A protein surface made of strands and loops presents a mixed chemical problem: a binder must fit its side chains while compensating any polar groups it strips of water. Here that surface belonged to a bacterial BppU N-terminal domain-containing protein, and the binder was a nanobody. All structures and all effects of substitutions were inferred from computational predictions rather than measured.

The target sequence was: MLKFTIKRGDTSPALRFALLPDSVSLAGAAVRFQMRARGGDTLIDRPADIQNLFEPAVVAHLWAQGDTETTGRYEAEFRVTYLDGSTETFPNLGFIEVFVTEDVPGLSG

The starting nanobody was: QLQLVESGGGLVQAGGSMRLSCAASRNIDNYAMGWHRQAPGKQRELVAKIGNIRTYYADSVKGRFTISRDNTKNTVYLQMNSLKVEDTAVYYCAAINYFRAERYWGQGTQVTVSS

Co-folded model of the target and the binder:
Amino acid sequence: MLKFTIKRGDTSPALRFALLPDSVSLAGAAVRFQMRARGGDTLIDRPADIQNLFEPAVVAHLWAQGDTETTGRYEAEFRVTYLDGSTETFPNLGFIEVFVTEDVPGLSG
Amino acid sequence: QLQLVESGGGLVQAGGSMRLSCAASRNIDNYAMGWHRQAPGKQRELVAKIGNIRTYYADSVKGRFTISRDNTKNTVYLQMNSLKVEDTAVYYCAAINYFRAERYWGQGTQVTVSS
């Protein structure tokens, strides 16, 4: 349902995500990005970037070198720990489908 | 560019029902959708939102209005029951892309509730 695509080896664009439909505030919050291979173990579990605090709250995973080196289908989520210690996972139901696709051989340099 | 076109507005008696539709110009799978309204002399206010599954309603409409979406038809609906004169407004469809966080608005449809 929610689908994001990036070419193998690319570190742009960031996986930017609006925390919808709820009206949440990320003031004082911590956010983690978690991604796993479909049917597999967690491959990425790192702090997410907070790009907007509210209306809507916007977070991002900034791809590090190596994050997109293996093609395939992945499932990703953002986990928020609010100032009061409560937690919430976005999307609230399901996950972000992340597709790491093959580049054209000989054109990726 | 996402284009949104509202329809279904008009004149209705208090206590009556009306269904608004919002047709999107492209697939809405990656969008949170919503309805806002603006009464004369008032600021635009949220009425209802729908994400991939989860819904949210303003207190003033909870229990009377139902938002739904049909992604196969790229359409969002607002079923309005037990209408009150206070519901009189221009109703706007809104969309926001989950990944780009860009917001889009329709042109609005007038709903007039007569006593």

Residues were numbered sequentially along each chain, not by an antibody scheme. Each trial was compared with the baseline, the best design up to that point.

The first trial, D29G, removed a CDR1 aspartate that only grazed target Met1 and Leu2. The variant and the baseline were predicted to bind about equally, and Asp29 stayed. Gly29 made the same marginal contacts, suggesting that the side chain contributed little, although binder Arg54 lost its packing on target Pro21.

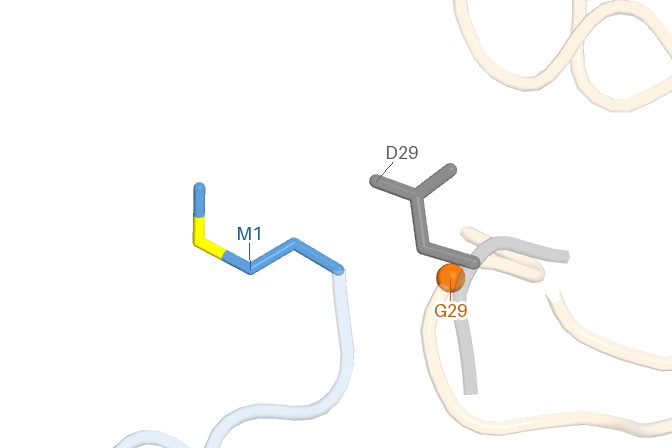
D29G near target Met1, with the old side chain in gray, the new residue in orange and the target in blue. Here and below, any dashes link polar atoms that lie close in one sampled model; the text goes by what most predictions agree on, which may be fewer bonds.

Y98M replaced a CDR3 tyrosine that lay against target Leu2, Phe17 and Leu20 and shared a backbone-to-backbone hydrogen bond with Ala18. Predicted binding dropped sharply, and the substitution was discarded. The complex could not be modelled reliably; a flexible methionine probably could not replace the ring's broad packing surface.

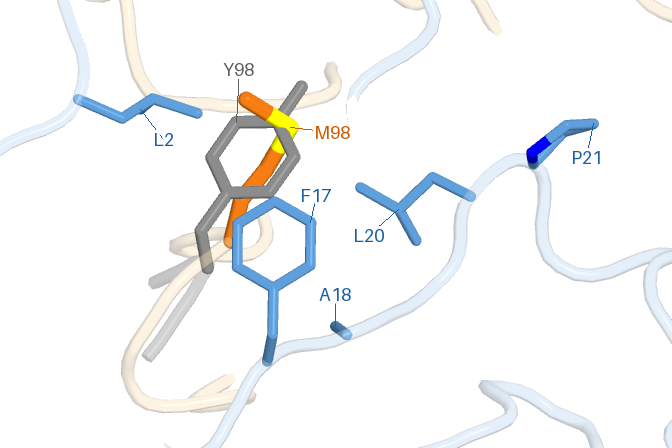
Y98M among target Leu2, Phe17, Ala18 and Leu20.

A101V enlarged a CDR3 alanine that scarcely reached target Arg16, Ala18 and Val58. Modelled binding surpassed that of the baseline, and the variant took its place. Val101 packed against target Ala18 and Val58, its added methyl groups apparently filling space over these strand residues.

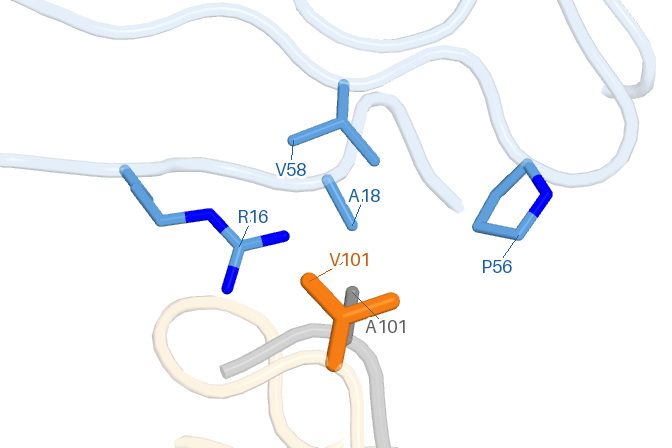
A101V beside target Arg16, Ala18 and Val58.

N52E/R54Y altered CDR2, where Asn52 brushed target Pro91 and Leu93. Binder Arg54 rested on target Pro21 and Asn92, hydrogen-bonded to the latter and formed salt bridges with Asp22 and Glu88. The computed verdict was essentially unchanged binding, so neither substitution was kept. Glu52 met target Pro91 and hydrogen-bonded to the Asn92 backbone, while Tyr54 covered target Leu20 and Pro21. Binder Lys49 exchanged its contacts with target Pro21 for a salt bridge to Asp22, binder Ile53 reached target Asn92, and binder Ala32 left target Leu20. Gains and losses may have cancelled.

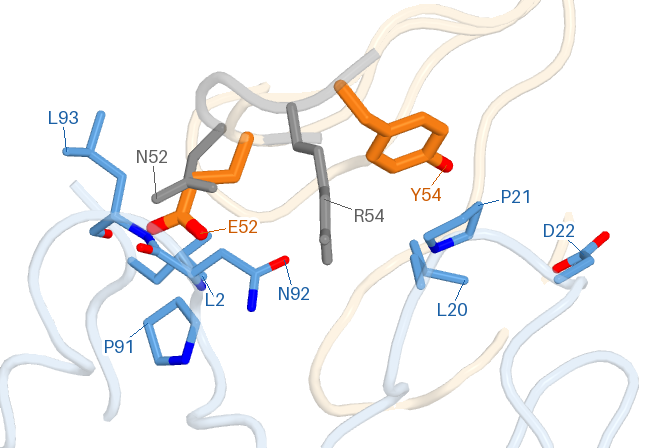
N52E/R54Y with target Leu20, Pro21, Asp22, Pro91, Asn92 and Leu93.

F99K replaced a CDR3 phenylalanine nestled among target Leu2, Lys3, Phe4, Leu15, Phe17 and Ile96. The variant was predicted to bind far more weakly than the baseline and was set aside. No dependable binding arrangement emerged, plausibly because burying a charge in this largely nonpolar pocket was costly.

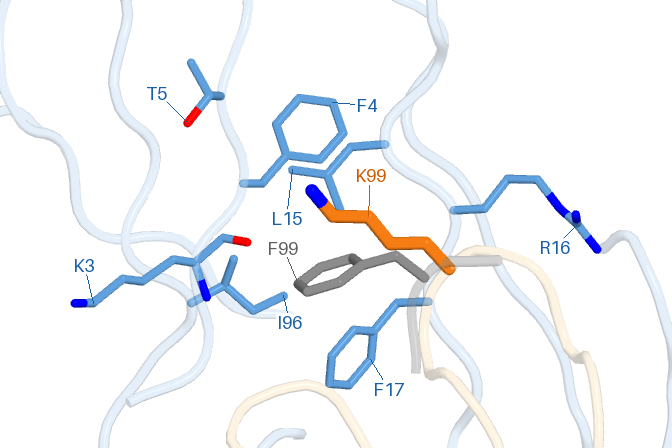
F99K overlaid on the earlier design's pose, with target Phe4, Leu15, Phe17 and Ile96.

F99Y added a hydroxyl to the ring occupying that same pocket. Computed binding fell steeply, and Phe99 was retained. Tyr99 kept most of the packing but lost target Leu2, and it hydrogen-bonded to the backbone of target Lys3, while binder Asn30 ceased to do so. The pocket seemingly could not admit even a small polar addition without disturbing neighboring contacts.

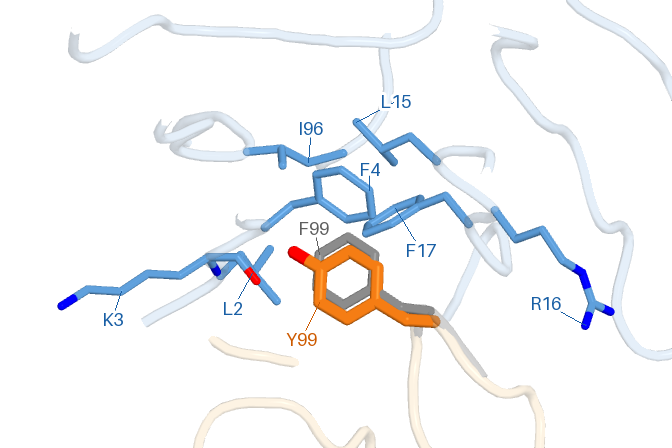
F99Y among target Leu2, Lys3, Phe4, Leu15, Phe17 and Ile96.

G51I gave a side chain to a CDR2 glycine in faint contact with target Pro21. Predicted binding exceeded that of the baseline, and G51I was carried forward with A101V. Ile51 lay on target Leu20 and Pro21. Binder Tyr56 also reached that proline and binder Arg103 formed a salt bridge with target Asp22, while binder Ala32 and Lys49 lost their contacts with Leu20 and Pro21, respectively. Better burial of this nonpolar loop segment was the likely benefit.

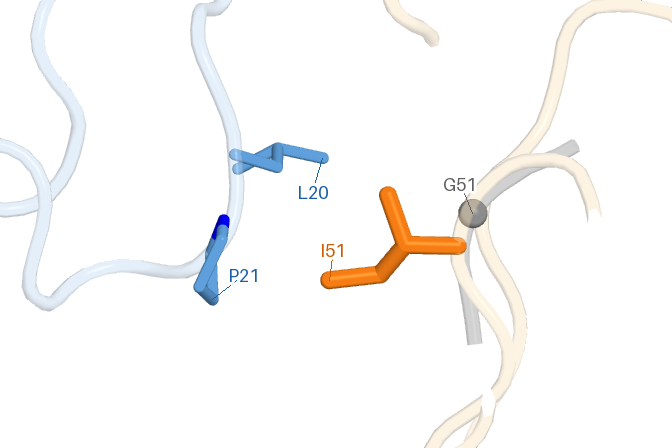
G51I beside target Leu20 and Pro21.

F99R put arginine in place of the ring held by target Phe4, Leu15, Phe17 and their neighbors. The prediction was greatly reduced binding, so the baseline stood. The nanobody could not be placed with confidence, and, as with lysine, a charged group presumably suited the pocket poorly.

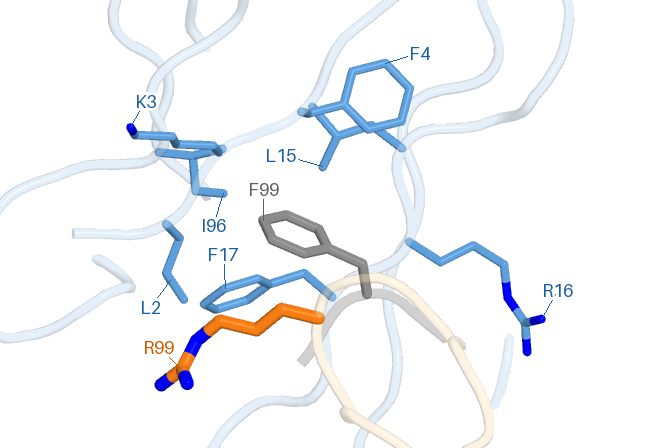
F99R with target Leu2, Phe4, Leu15, Phe17 and Ile96.

I96F changed the binder's own Ile96, in CDR3, which by then only skimmed target Leu20 and Pro56. The variant was predicted to bind more tightly and became the baseline. Phe96 packed against target Ala18 and Leu20, although binder Val101 lost its packing on Ala18 and binder Arg103 its salt bridge to target Asp22. The ring's larger nonpolar surface appeared to outweigh these losses.

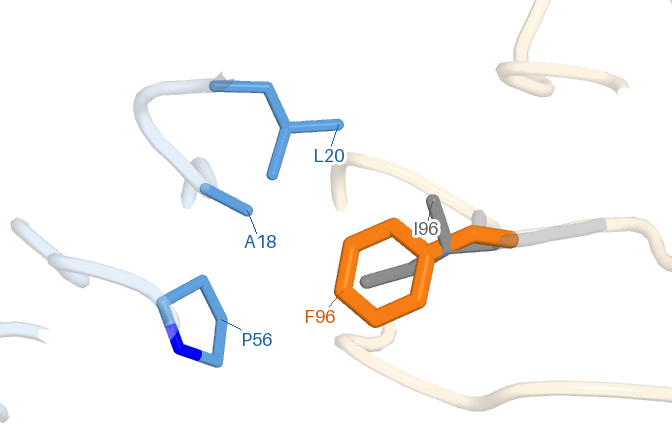
I96F near target Ala18, Leu20 and Pro56.

V101W introduced an indole where valine now rested on target Arg16 and Val58. Modelled binding declined severely, and Val101 remained. No reliable complex was obtained. Since valine had improved on alanine, the position probably offered room for a small branched group but not for fused rings.

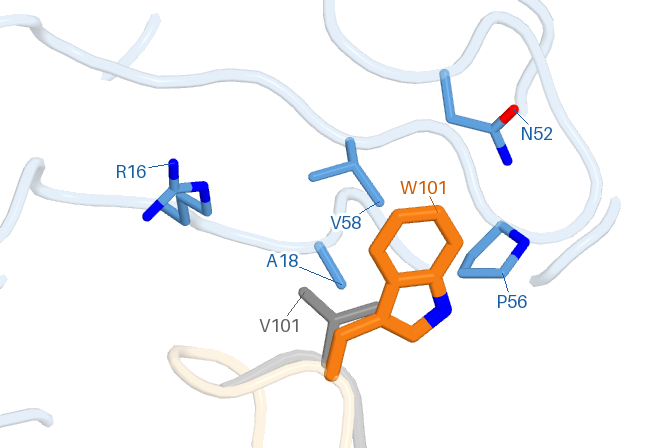
V101W with target Arg16, Ala18, Pro56 and Val58.

I53L moved the branch point of a CDR2 side chain lying against target Leu93. Predicted binding resembled that of the baseline, which kept Ile53. Leu53 made the same contact, suggesting that either shape could serve.

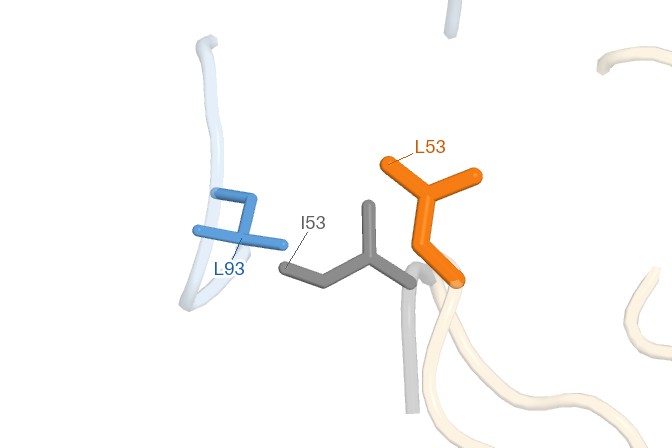
I53L beside target Leu93.

N52L/T55P replaced the CDR2 residues Asn52, then hydrogen-bonded to the backbone of target Leu93, and Thr55, which had no persistent target contact. The computed verdict was improved binding, and both substitutions were adopted. Leu52 traded the hydrogen bond for packing on target Leu2 and Pro91, while Pro55 also lacked a lasting contact. Nonpolar burial, a stiffer loop or both could have helped, but neither substitution was tested alone.

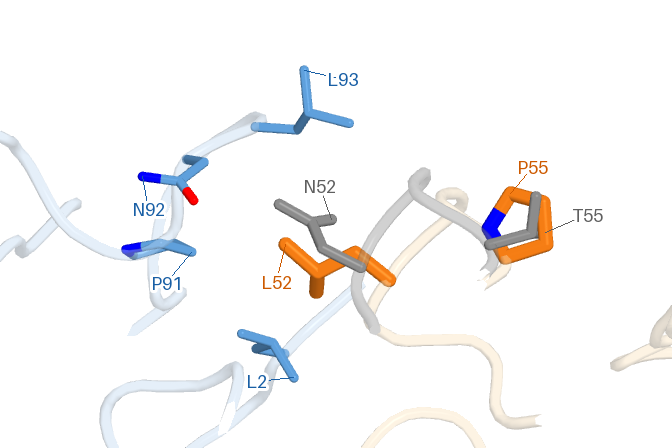
N52L/T55P with target Leu2, Pro91, Asn92 and Leu93.

F99W/R100L enlarged the ring in the pocket around target Phe4 and Phe17 and replaced the adjacent binder arginine, which lightly touched target Arg16. The variant was expected to bind much more weakly than the baseline and was rejected. Its position on the target was uncertain. An oversized indole would fit the earlier intolerance at position 99, although a cost from losing Arg100 could not be excluded.

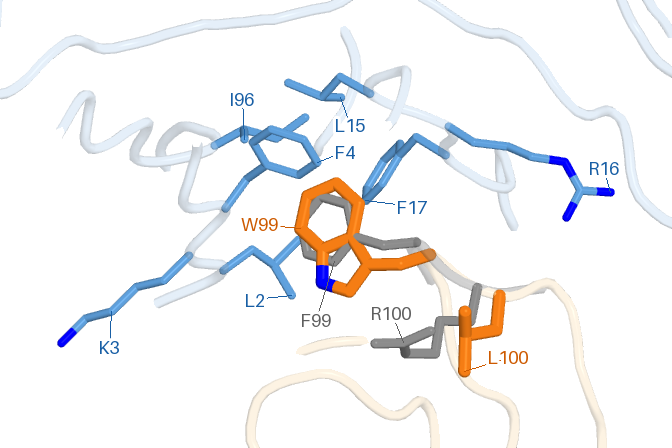
F99W/R100L among target Phe4, Leu15, Arg16, Phe17 and Ile96.

Y98G removed the ring covering target Leu2, Phe17 and Leu20, at the residue whose backbone paired with target Ala18. Predicted binding plunged, so Tyr98 was kept. As with methionine, no trustworthy complex resulted. Lost aromatic packing was the likely common cause, perhaps compounded here by a looser backbone.

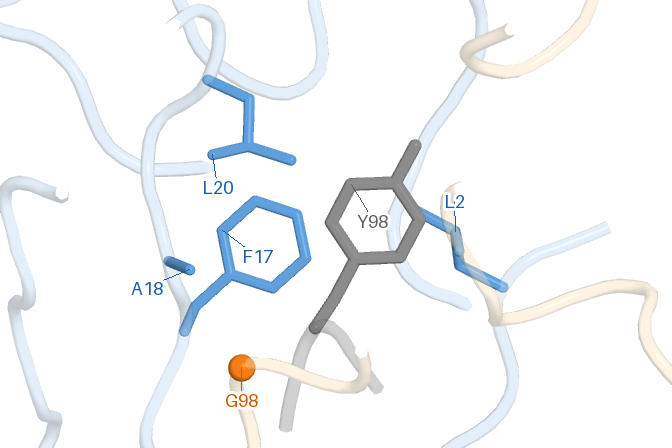
Y98G overlaid on the earlier design's pose, with target Leu2, Phe17, Ala18 and Leu20.

I53L/N97D changed the isoleucine resting on target Leu93 together with a CDR3 asparagine that had no consistent partner on the target. Modelled binding was close to that of the baseline, and neither substitution was retained. Leu53 again met target Leu93, while Asp97 found no stable contact, which may explain why its charge was tolerated.

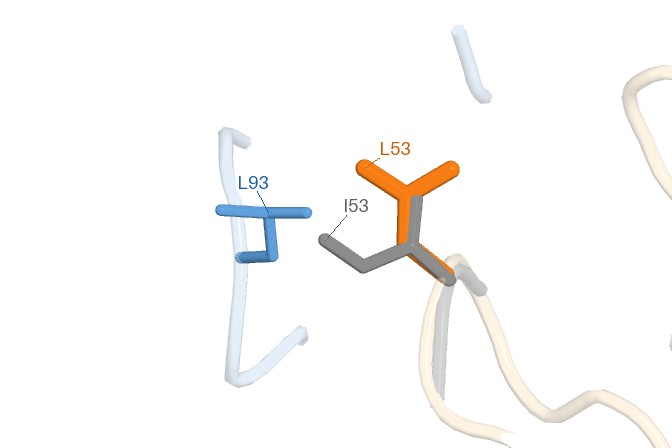
The I53L substitution next to target Leu93.

N30I replaced the CDR1 asparagine that hydrogen-bonded to the backbone of target Lys3. The predicted result was reduced binding, and Asn30 was preserved. Ile30 only brushed target Met1, Leu2 and Lys3, while binder Asp29 gained packing on Met1. A hydrocarbon side chain cannot form hydrogen bonds, and these contacts apparently did not make up for the one lost.

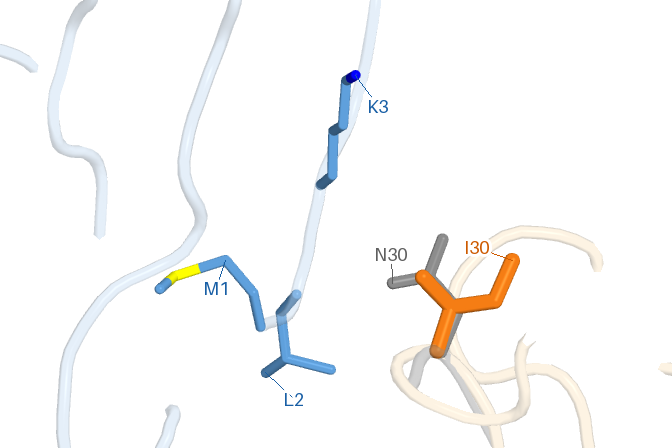
N30I near target Met1, Leu2 and Lys3.

The best design overall carried G51I/N52L/T55P/I96F/A101V. Its interface was modelled with confidence, and it was predicted to bind far better than the starting nanobody.

Its sequence was: QLQLVESGGGLVQAGGSMRLSCAASRNIDNYAMGWHRQAPGKQRELVAKIILIRPYYADSVKGRFTISRDNTKNTVYLQMNSLKVEDTAVYYCAAFNYFRVERYWGQGTQVTVSS

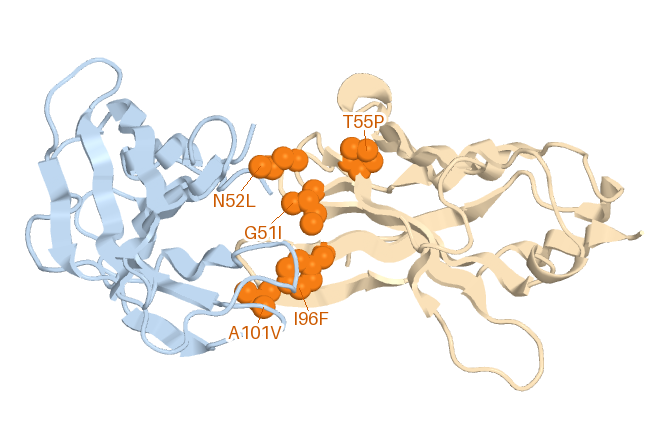
The whole final complex, with the target in pale blue, the binder in pale orange and side chains differing from the start as orange spheres.

Taken together, the predictions favored a largely nonpolar interface anchored by aromatic residues in CDR3. Binder Phe99 filled the pocket lined by target Leu2, Phe4, Leu15, Phe17 and Ile96, while binder Tyr98 covered target Leu2, Phe17 and Leu20 and paired with the Ala18 backbone. Around these anchors, they favored turning marginal contacts into hydrophobic packing, with isoleucine at binder position 51, phenylalanine at 96 and a compact valine at 101. Leu52 and Pro55 were favored as a pair, position 53 accepted isoleucine or leucine, and position 30 was better served by a hydrogen-bonding asparagine than by isoleucine. The changes to avoid, according to the predictions, were loss of the ring at 98, a charge, a hydroxyl or probably extra bulk at 99, a very large side chain at 101, and loss of the hydrogen bond from binder Asn30 to the target backbone.